# Designing a minibinder for an oomycete transmembrane protein

The target is a transmembrane protein from Oomycota.

Target sequence: MGLRSRQRRLAGVTKEDVYDPESTRIRTQSLEEHLRASIDDVDAFNLMWKSIVGYAGVVLAFYEAIMLYQLLMDSSSMSRLPLCLGLKIVAFGSFLSTREYVRTGRSQSLGQSLFFSGSYGLIWLCCSVLLHLNFSAVEASPLCILYFLTSFSVLRLIGDNTKAEIARAQQLEKLQRLVGGVTD

Starting binder: MFFEMMMMMRELNKLNGKVDAEAFDELEERTEKMIREASSPVGRKLAKMLLKMVRRMRIFNREFHDLQE

This is the structural model for those sequences.
């Protein structure tokens, strides 16, 4: 079924294309225009998601700053104050570095986000499990970990959208080569 | 709403290159419902952008499939 079946299909397409080559060109141009519009739409969607996640990072950091103020005013935590302040510093590092990575995609920001978020989680777990400390939400909240996980989930979604558009562009390029090869 | 939108984007990416009128009809209906029920201007704008993306992929997939035949 090989070559002659392919020639019959190509002859059918070529016959229609040869008799009306502007129809083929117009249809290919229409596909290219739809792809360009789709890329623009995906880029706008991805940018808006990044903006929302970036804004959320600022809001959460502000909330954590309020929690820091309350920690400093709460006399019942004085024996743990150095530890809780350390955790707050790491939490702010996590918020800011994660937000910066979402905004810029720089590898330095990725490393900083992983370091601060991992350190926060590790210190929290060691204190809670090994030392049996129970942190209040004012002392150590999970917000920076949740922001980290949510932000990387959004970045994966953005990457998947871009990957899908690249795949569609490659499919169109292959079709254009096939059409060009037939007309040659 | 945002989590539903993320799940819909995954479903849309699974339809890449396919002509499945029922699946696209479902996605368009869900997105139109999100536009009607949006509680914030930001959410409504995102849902409108998603609807445009669903419609464009549907058109592209149909035209690409027709050209292959």
């Amino acid at each position: 079924m090989g070559l002659r079946s392919r020639q019959r299909r190509l002859a059918g397409v070529t016959k229609e294309d040869v008799y009306d080559p502007e129809s083929t060109r117009i249809r290919t141009q229409s596909l290219e225009e739809h792809l360009r519009a789709s890329i623009d739409d995906v880029d706008a969607f991805n940018l808006m998601w990044k903006s929302i996640v970036g804004y959320a990072g600022v809001v959460l950091a502000f909330y954590e700053a309020i929690m820091l103020y309350q920690l400093l005013m709460d006399s019942s935590s004085m024996s743990r104050l150095p530890l809780c302040l350390g955790l707050k510093i790491v939490a702010f590092g996590s918020f800011l570095s994660t937000r910066e990575y979402v905004r810029t995609g720089r590898s330095q920001s990725l490393g900083q986000s992983l370091f601060f978020s991992g350190s926060y989680g590790l210190i929290w777990l060691c204190c809670s499990v090994l030392l049996h400390l129970n942190f209040s939400a004012v002392e150590a909240s999970p917000l920076c970990i949740l922001y980290f996980l949510t932000s990387f989930s959004v970045l994966r979604l953005i990457g998947d959208n871009t990957k899908a558009e690249i795949a569609r562009a490659q499919q169109l390029e292959k079709l254009q080569r096939l059409v060009g090869g037939v007309t040659d | 709403m945002f989590f539903e939108m993320m799940m819909m984007m995954r479903e849309l990416n699974k339809l890449n290159g396919k002509v499945d009128a029922e699946a696209f009809d479902e996605l368009e209906e869900r997105t139109e419902k999100m536009i009607r029920e949006a509680s914030s201007p930001v959410g409504r704008k995102l849902a409108k952008m998603l609807l445009k993306m669903v419609r464009r992929m549907r058109i592209f997939n149909r035209e690409f499939h027709d050209l292959q035949e």

All structures and binding changes here are computed predictions, not experimental observations.

## Mutant 1

What do M5Q in binder helix 1 and L46F in helix 3 do?

Prediction: They destabilize the modelled complex, so the start remains the best design so far. Phe46 keeps leucine's partners, but Gln5 loses methionine's packing against target Phe45 and only grazes Trp49, which may loosen this hydrophobic patch.

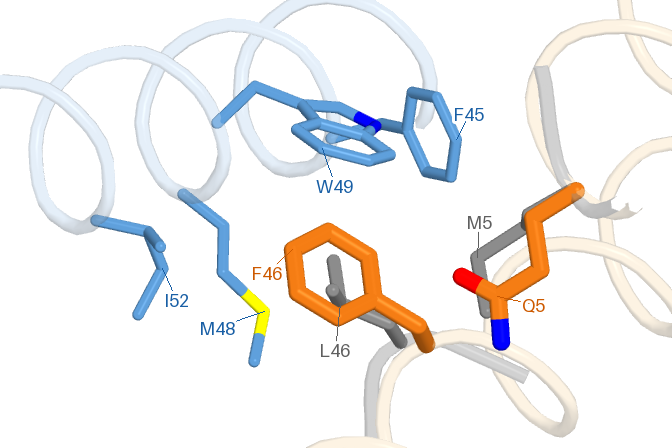
L46F and M5Q near target Phe45 and Trp49, with old side chains gray, new ones orange and target residues blue. Throughout, dashed lines are the polar contacts of just the one model drawn; some don't hold up in repeat predictions, and the text doesn't count them.

## Mutant 2

How do K45Y and M53W in helix 3 fare?

Prediction: The calculation strongly disfavors them and finds no reliable pose. Binder Lys45 originally rests against target Met48, and Met53 against Val42 and Phe45. The rings may be too bulky there.

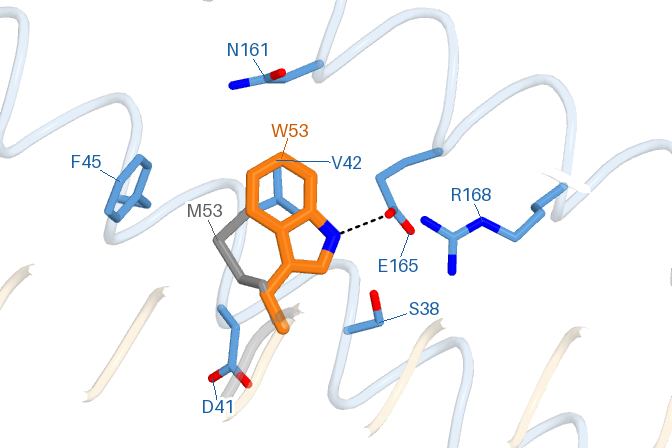
M53W near target Asp41, Val42 and Phe45.

## Mutant 3

What follows from F60Q and E63D, farther along helix 3?

Prediction: Computed affinity falls. Gln60 trades target Leu31 and Arg168 for Leu35. Asp63, perhaps too short, loses glutamate's hydrogen bond to target Ser30.

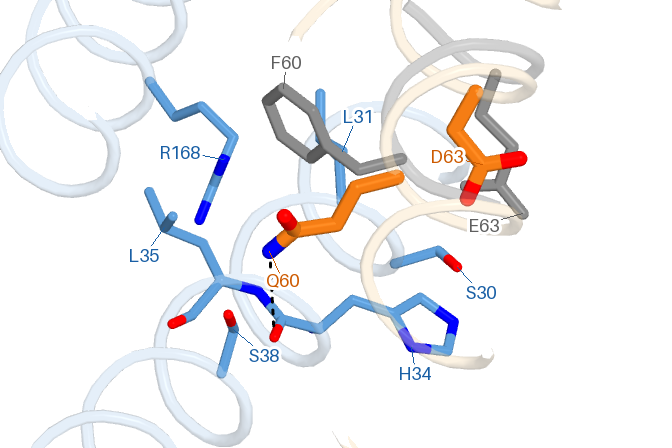
F60Q and E63D near target Ser30, Leu31 and Leu35.

## Mutant 4

What about N16M in a loop, with V42I and L50V in helix 3?

Prediction: Modelled affinity drops sharply. Beforehand, binder Asn16 meets target Arg168, Val42 meets Ile52, and Leu50 brushes Phe45. The mutant cannot be placed reliably, so contacts offer no explanation.

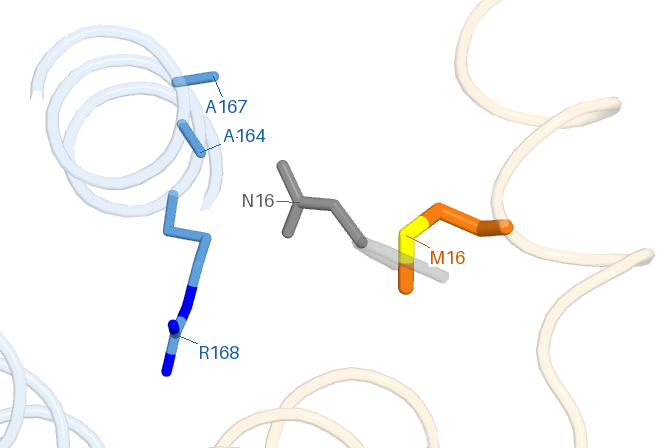
N16M, overlaid on the earlier pose, near target Ala164 and Arg168.

## Mutant 5

What does F60I do alone?

Prediction: The calculation favors it, making this the best design so far. Ile60 sits against target His34 and Leu35 instead of Leu31 and Arg168. The smaller hydrophobic side chain may let helix 3 settle better: binder Met53 gains contact with target Asp41, Arg56 reaches His34, and Glu63 hydrogen-bonds to Leu31's backbone.

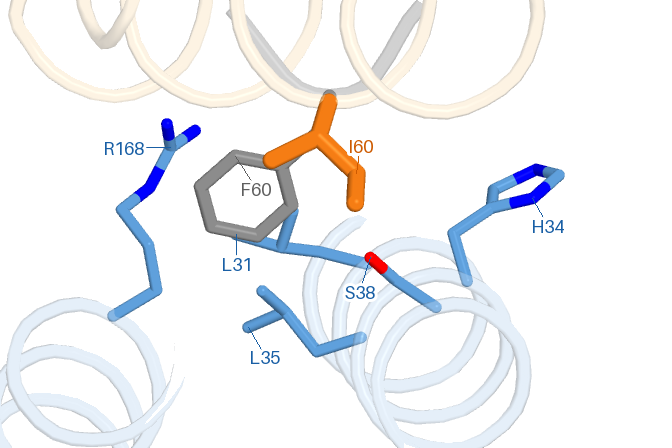
F60I near target Leu31, His34 and Leu35.

## Mutant 6

How does this design respond to M5H, K52N and I60F?

Prediction: The modelled complex is greatly destabilized, with no dependable pose. Binder Met5's packing against target Phae45 and Trp49 is at stake, as is Lys52's salt bridge to target Asp41. The starting design docks with Phe60, so that reversion alone seems an insufficient explanation.

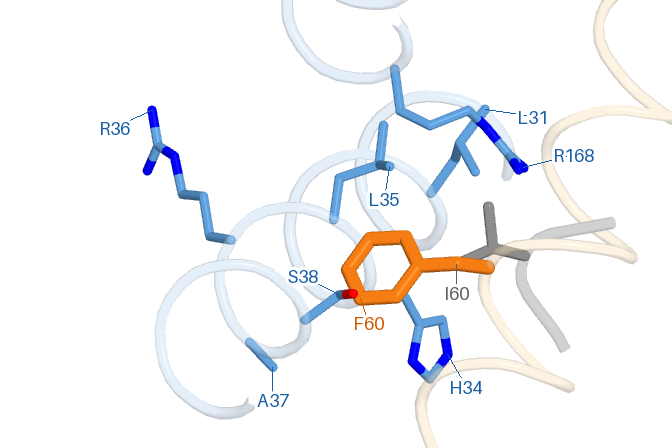
I60F, overlaid on the earlier pose, near target His34 and Leu35.

## Mutant 7

What happens when helix 3 takes R56K, I59N and L67N?

Prediction: Expected affinity falls. Lys56 keeps the salt bridge to target Asp41 but loses arginine's packing along His34, Ala37 and Ser38, suggesting that charge is only part of the job. Asn59 lets go of target His34, although Asn67 gains a hydrogen bond to target Arg27.

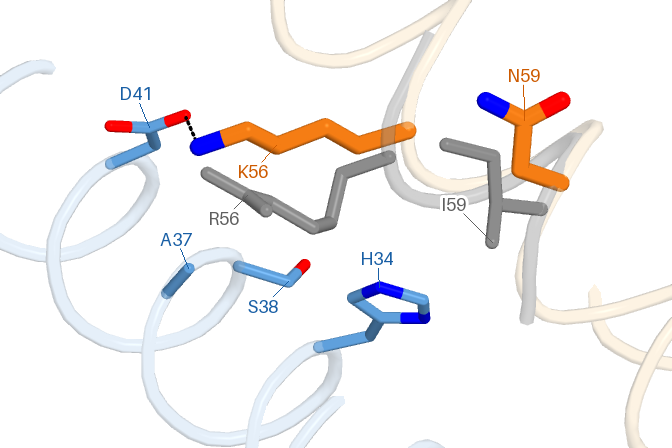
R56K and I59N near target His34 and Asp41.

## Mutant 8

What comes of L50F in helix 3 and E69N at the C-terminus?

Prediction: Computed affinity rises greatly, and both substitutions carry forward. Phe50 presses against target Phe45, which leucine only brushes, and binder helix 1 gains contacts with target Ile52, Val154 and Leu157. Asn69 merely grazes target Lys15, so aromatic packing is the likelier cause, though neither substitution is tested alone.

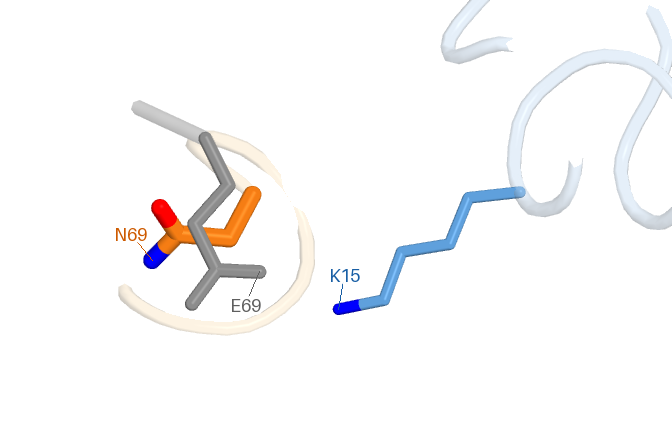
E69N near target Lys15.

## Mutant 9

Where do N16D, K45E and F64M leave the complex?

Prediction: Its computed stability is essentially unchanged, and the substitutions are not kept. Asp16 turns a hydrogen bond with target Arg168 into a salt bridge, and Glu45 still meets target Met48. Met64 loses target Leu35 and Leu172, so gains and losses may cancel.

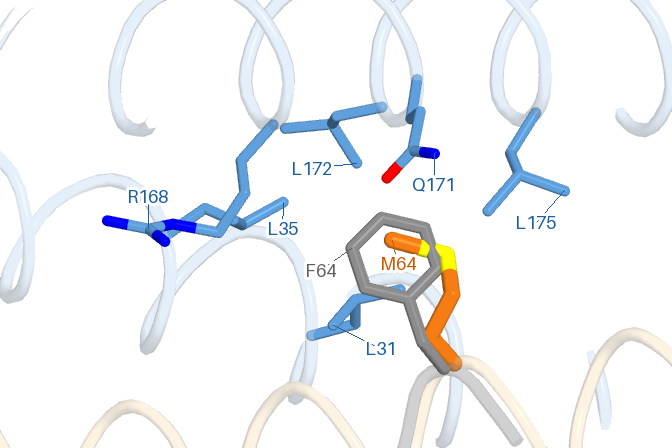
F64M near target Leu31, Leu35 and Leu172.

## Mutant 10

What if F64M comes with L46I and M49F, also in helix 3?

Prediction: The calculation disfavors this combination. Phe49 adds contact with target Asp41, but Ile46 loses target Met48, and Met64 again gives up Leu35 and Leu172. All remain hydrophobic, suggesting that shape matters too.

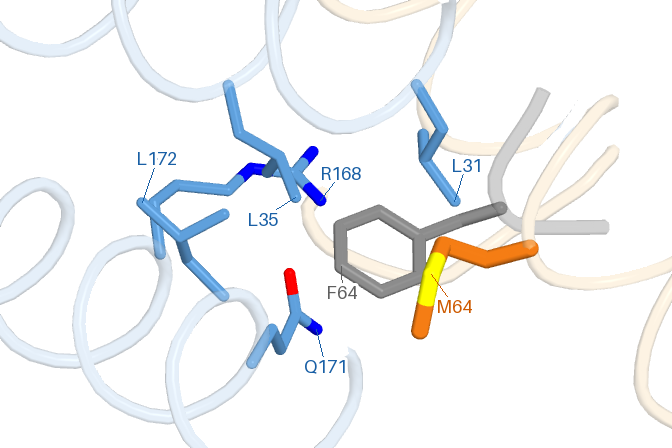
F64M near target Leu31, Gln171 and Leu172.

## Mutant 11

How do E11I in helix 1 and E63M in helix 3 fare?

Prediction: Modelled affinity falls steeply, and no trustworthy pose emerges. Methionine cannot reproduce Glu63's hydrogen bonds to target Ser30 and Leu31. Binder Glu11 has no steady target partner, so contacts cannot explain its part.

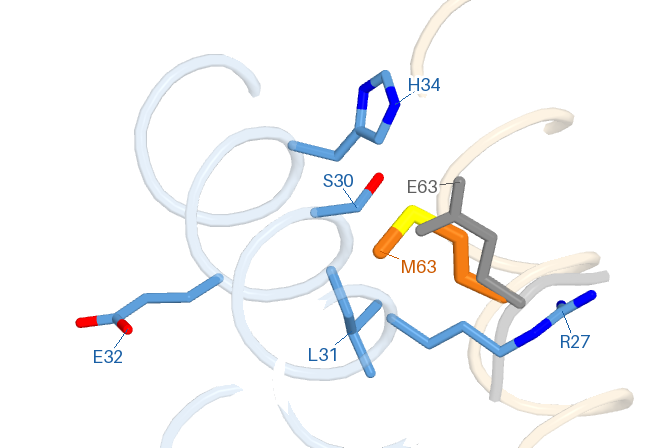
E63M, overlaid on the earlier pose, near target Ser30 and Leu31.

## Mutant 12

What about I59F and E63R, a helical turn apart?

Prediction: They destabilize the modelled complex. Phe59 retains contact with target His34. Arg63 exchanges glutamate's hydrogen bonds for one to target Arg27's backbone, bringing positive charges close enough that they may repel.

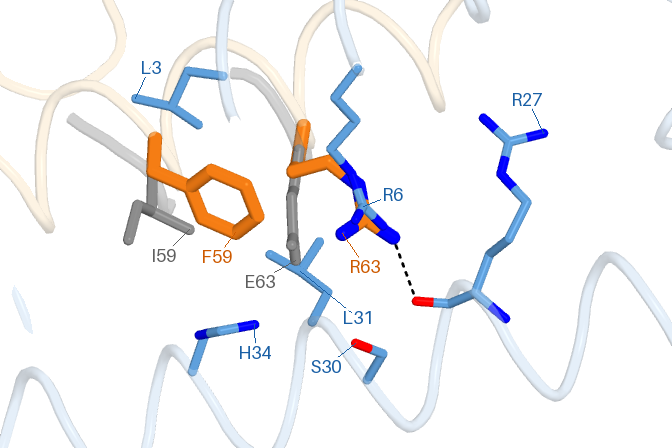
E63R and I59F near target Arg27 and His34.

## Mutant 13

What do F50L, E63T and F64H do together?

Prediction: Computed affinity declines. Leu50 retreats from target Phe45, and Thr63 loses the hydrogen bonds to target Ser30 and Leu31. His64 only skims target Leu31, where phenylalanine nestles among several leucines. Each loss could contribute.

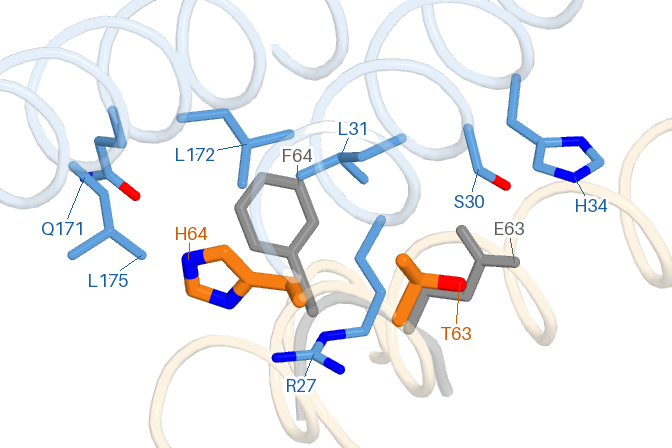
F64H and E63T near target Ser30, Leu31 and Leu172.

## Mutant 14

What results from F2V in helix 1, with N16W and I60N?

Prediction: The calculation heavily disfavors them. Val2 keeps target Trp49 but loses Ile52, and Trp16 replaces a hydrogen bond to target Arg168 with packing. Asn60 scarcely reaches target His34 and Leu35, consistent with a preference for nonpolar side chains there.

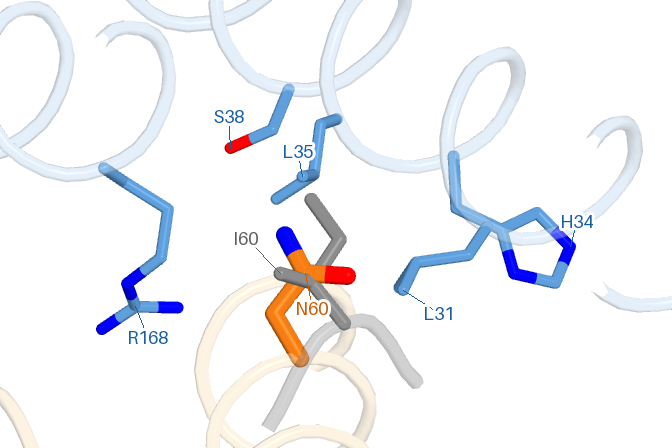
I60N near target His34, Leu35 and Ser38.

## Mutant 15

And F2W with I60R and L67S?

Prediction: Expected affinity plunges. Trp2 reaches more target residues, but Ser67 gives up packing against target Leu31 and Leu175. Arg60 forms a salt bridge with target Glu165 while approaching the positive Arg168. Repulsion and lost packing may outweigh the gains.

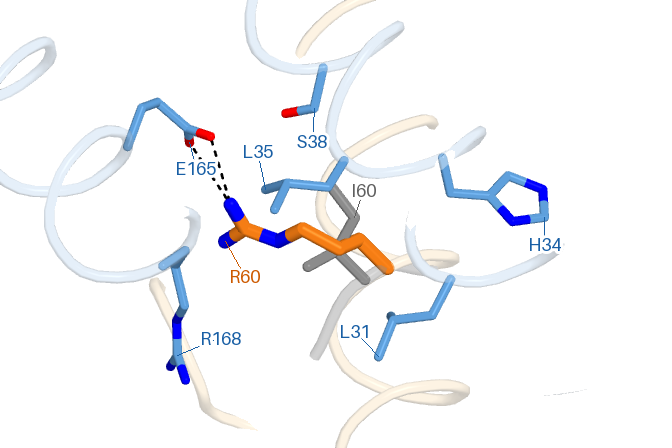
I60R near target Leu35, Glu165 and Arg168.

## Mutant 16

How does helix 3 respond to L46A, R56G and D66P?

Prediction: The computed complex is severely destabilized. Ala46 keeps target Met48 but loses Phe45, Trp49 and Ile52. Gly56 loses all of arginine's contacts, including the salt bridge to target Asp41. Glycine and proline may also weaken the helix.

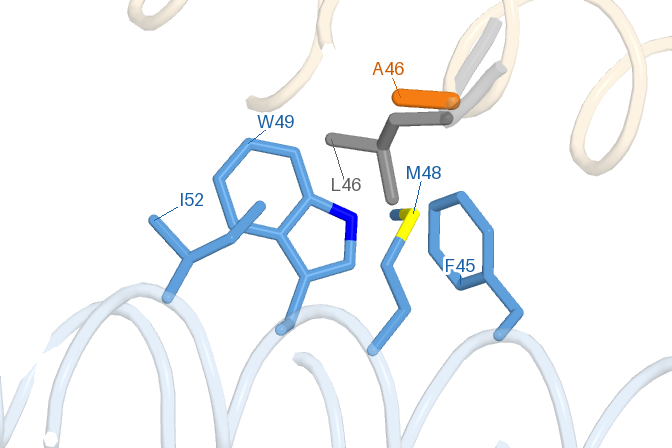
L46A near target Phe45, Met48, Trp49 and Ile52.

## Mutant 17

What happens with M9N in helix 1, plus M57I and E63M in helix 3?

Prediction: They stabilize the modelled complex and are kept. Asn9 leaves target Phe45 and Trp49 but hydrogen-bonds to Asn161, as binder Asn13 now does. Ile57 rests against target Arg168, which methionine only grazes. Met63 replaces hydrogen bonds with packing across target Ser30, Leu31 and His34. E63M also appears in mutant 11, so its accompanying substitutions evidently matter.

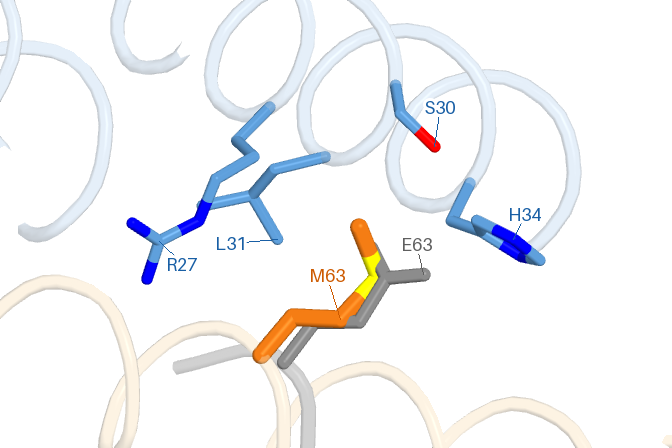
E63M near target Ser30, Leu31 and His34.

## What this target wants from a binder

Mutant 17 is the best design overall, with predicted affinity far above the start's. It carries M9N, L50F, M57I, F60I, E63M and E69N.

Final sequence: MFFEMMMMNRELNKLNGKVDAEAFDELEERTEKMIREASSPVGRKLAKMFLKMVRRIRIINRMFHDLQN

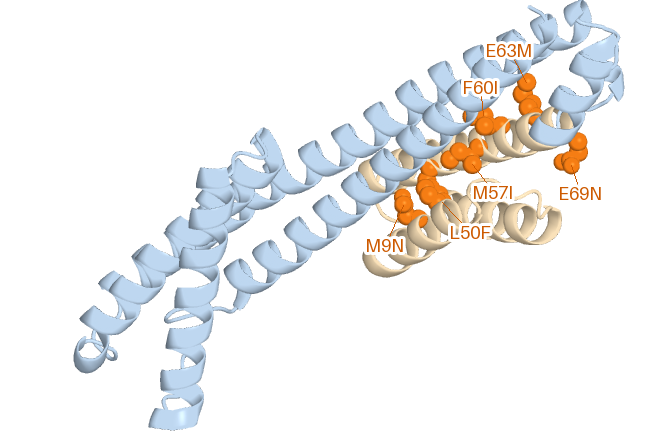
The final complex, with the target pale blue, the binder pale orange and side chains that differ from the start as orange spheres.

The predictions favor hydrophobic cover for target Phe45, Met48, Trp49 and Ile52, supplied by binder Phe2, Met5, Leu46, Met49 and Phe50. Polar partners lie alongside: binder Lys52 and Arg56 pair with target Asp41, and binder Asn9 and Asn13 with target Asn161.

Farther along helix 3, the calculation prefers isoleucine to phenylalanine at position 60, against target His34 and Leu35. This is the only substitution tested alone, so other preferences are less certain. Large nonpolar side chains at binder positions 64 and 67 suit target Leu31 and Leu175, while position 63 accepts glutamate or, in some company, methionine.

The predictions disfavor combinations that put polar residues at binder positions 5, 60 or 64, bring positive charge near target Arg27 or Arg168, trim binder Leu46 or Arg56, or place glycine and proline in helix 3.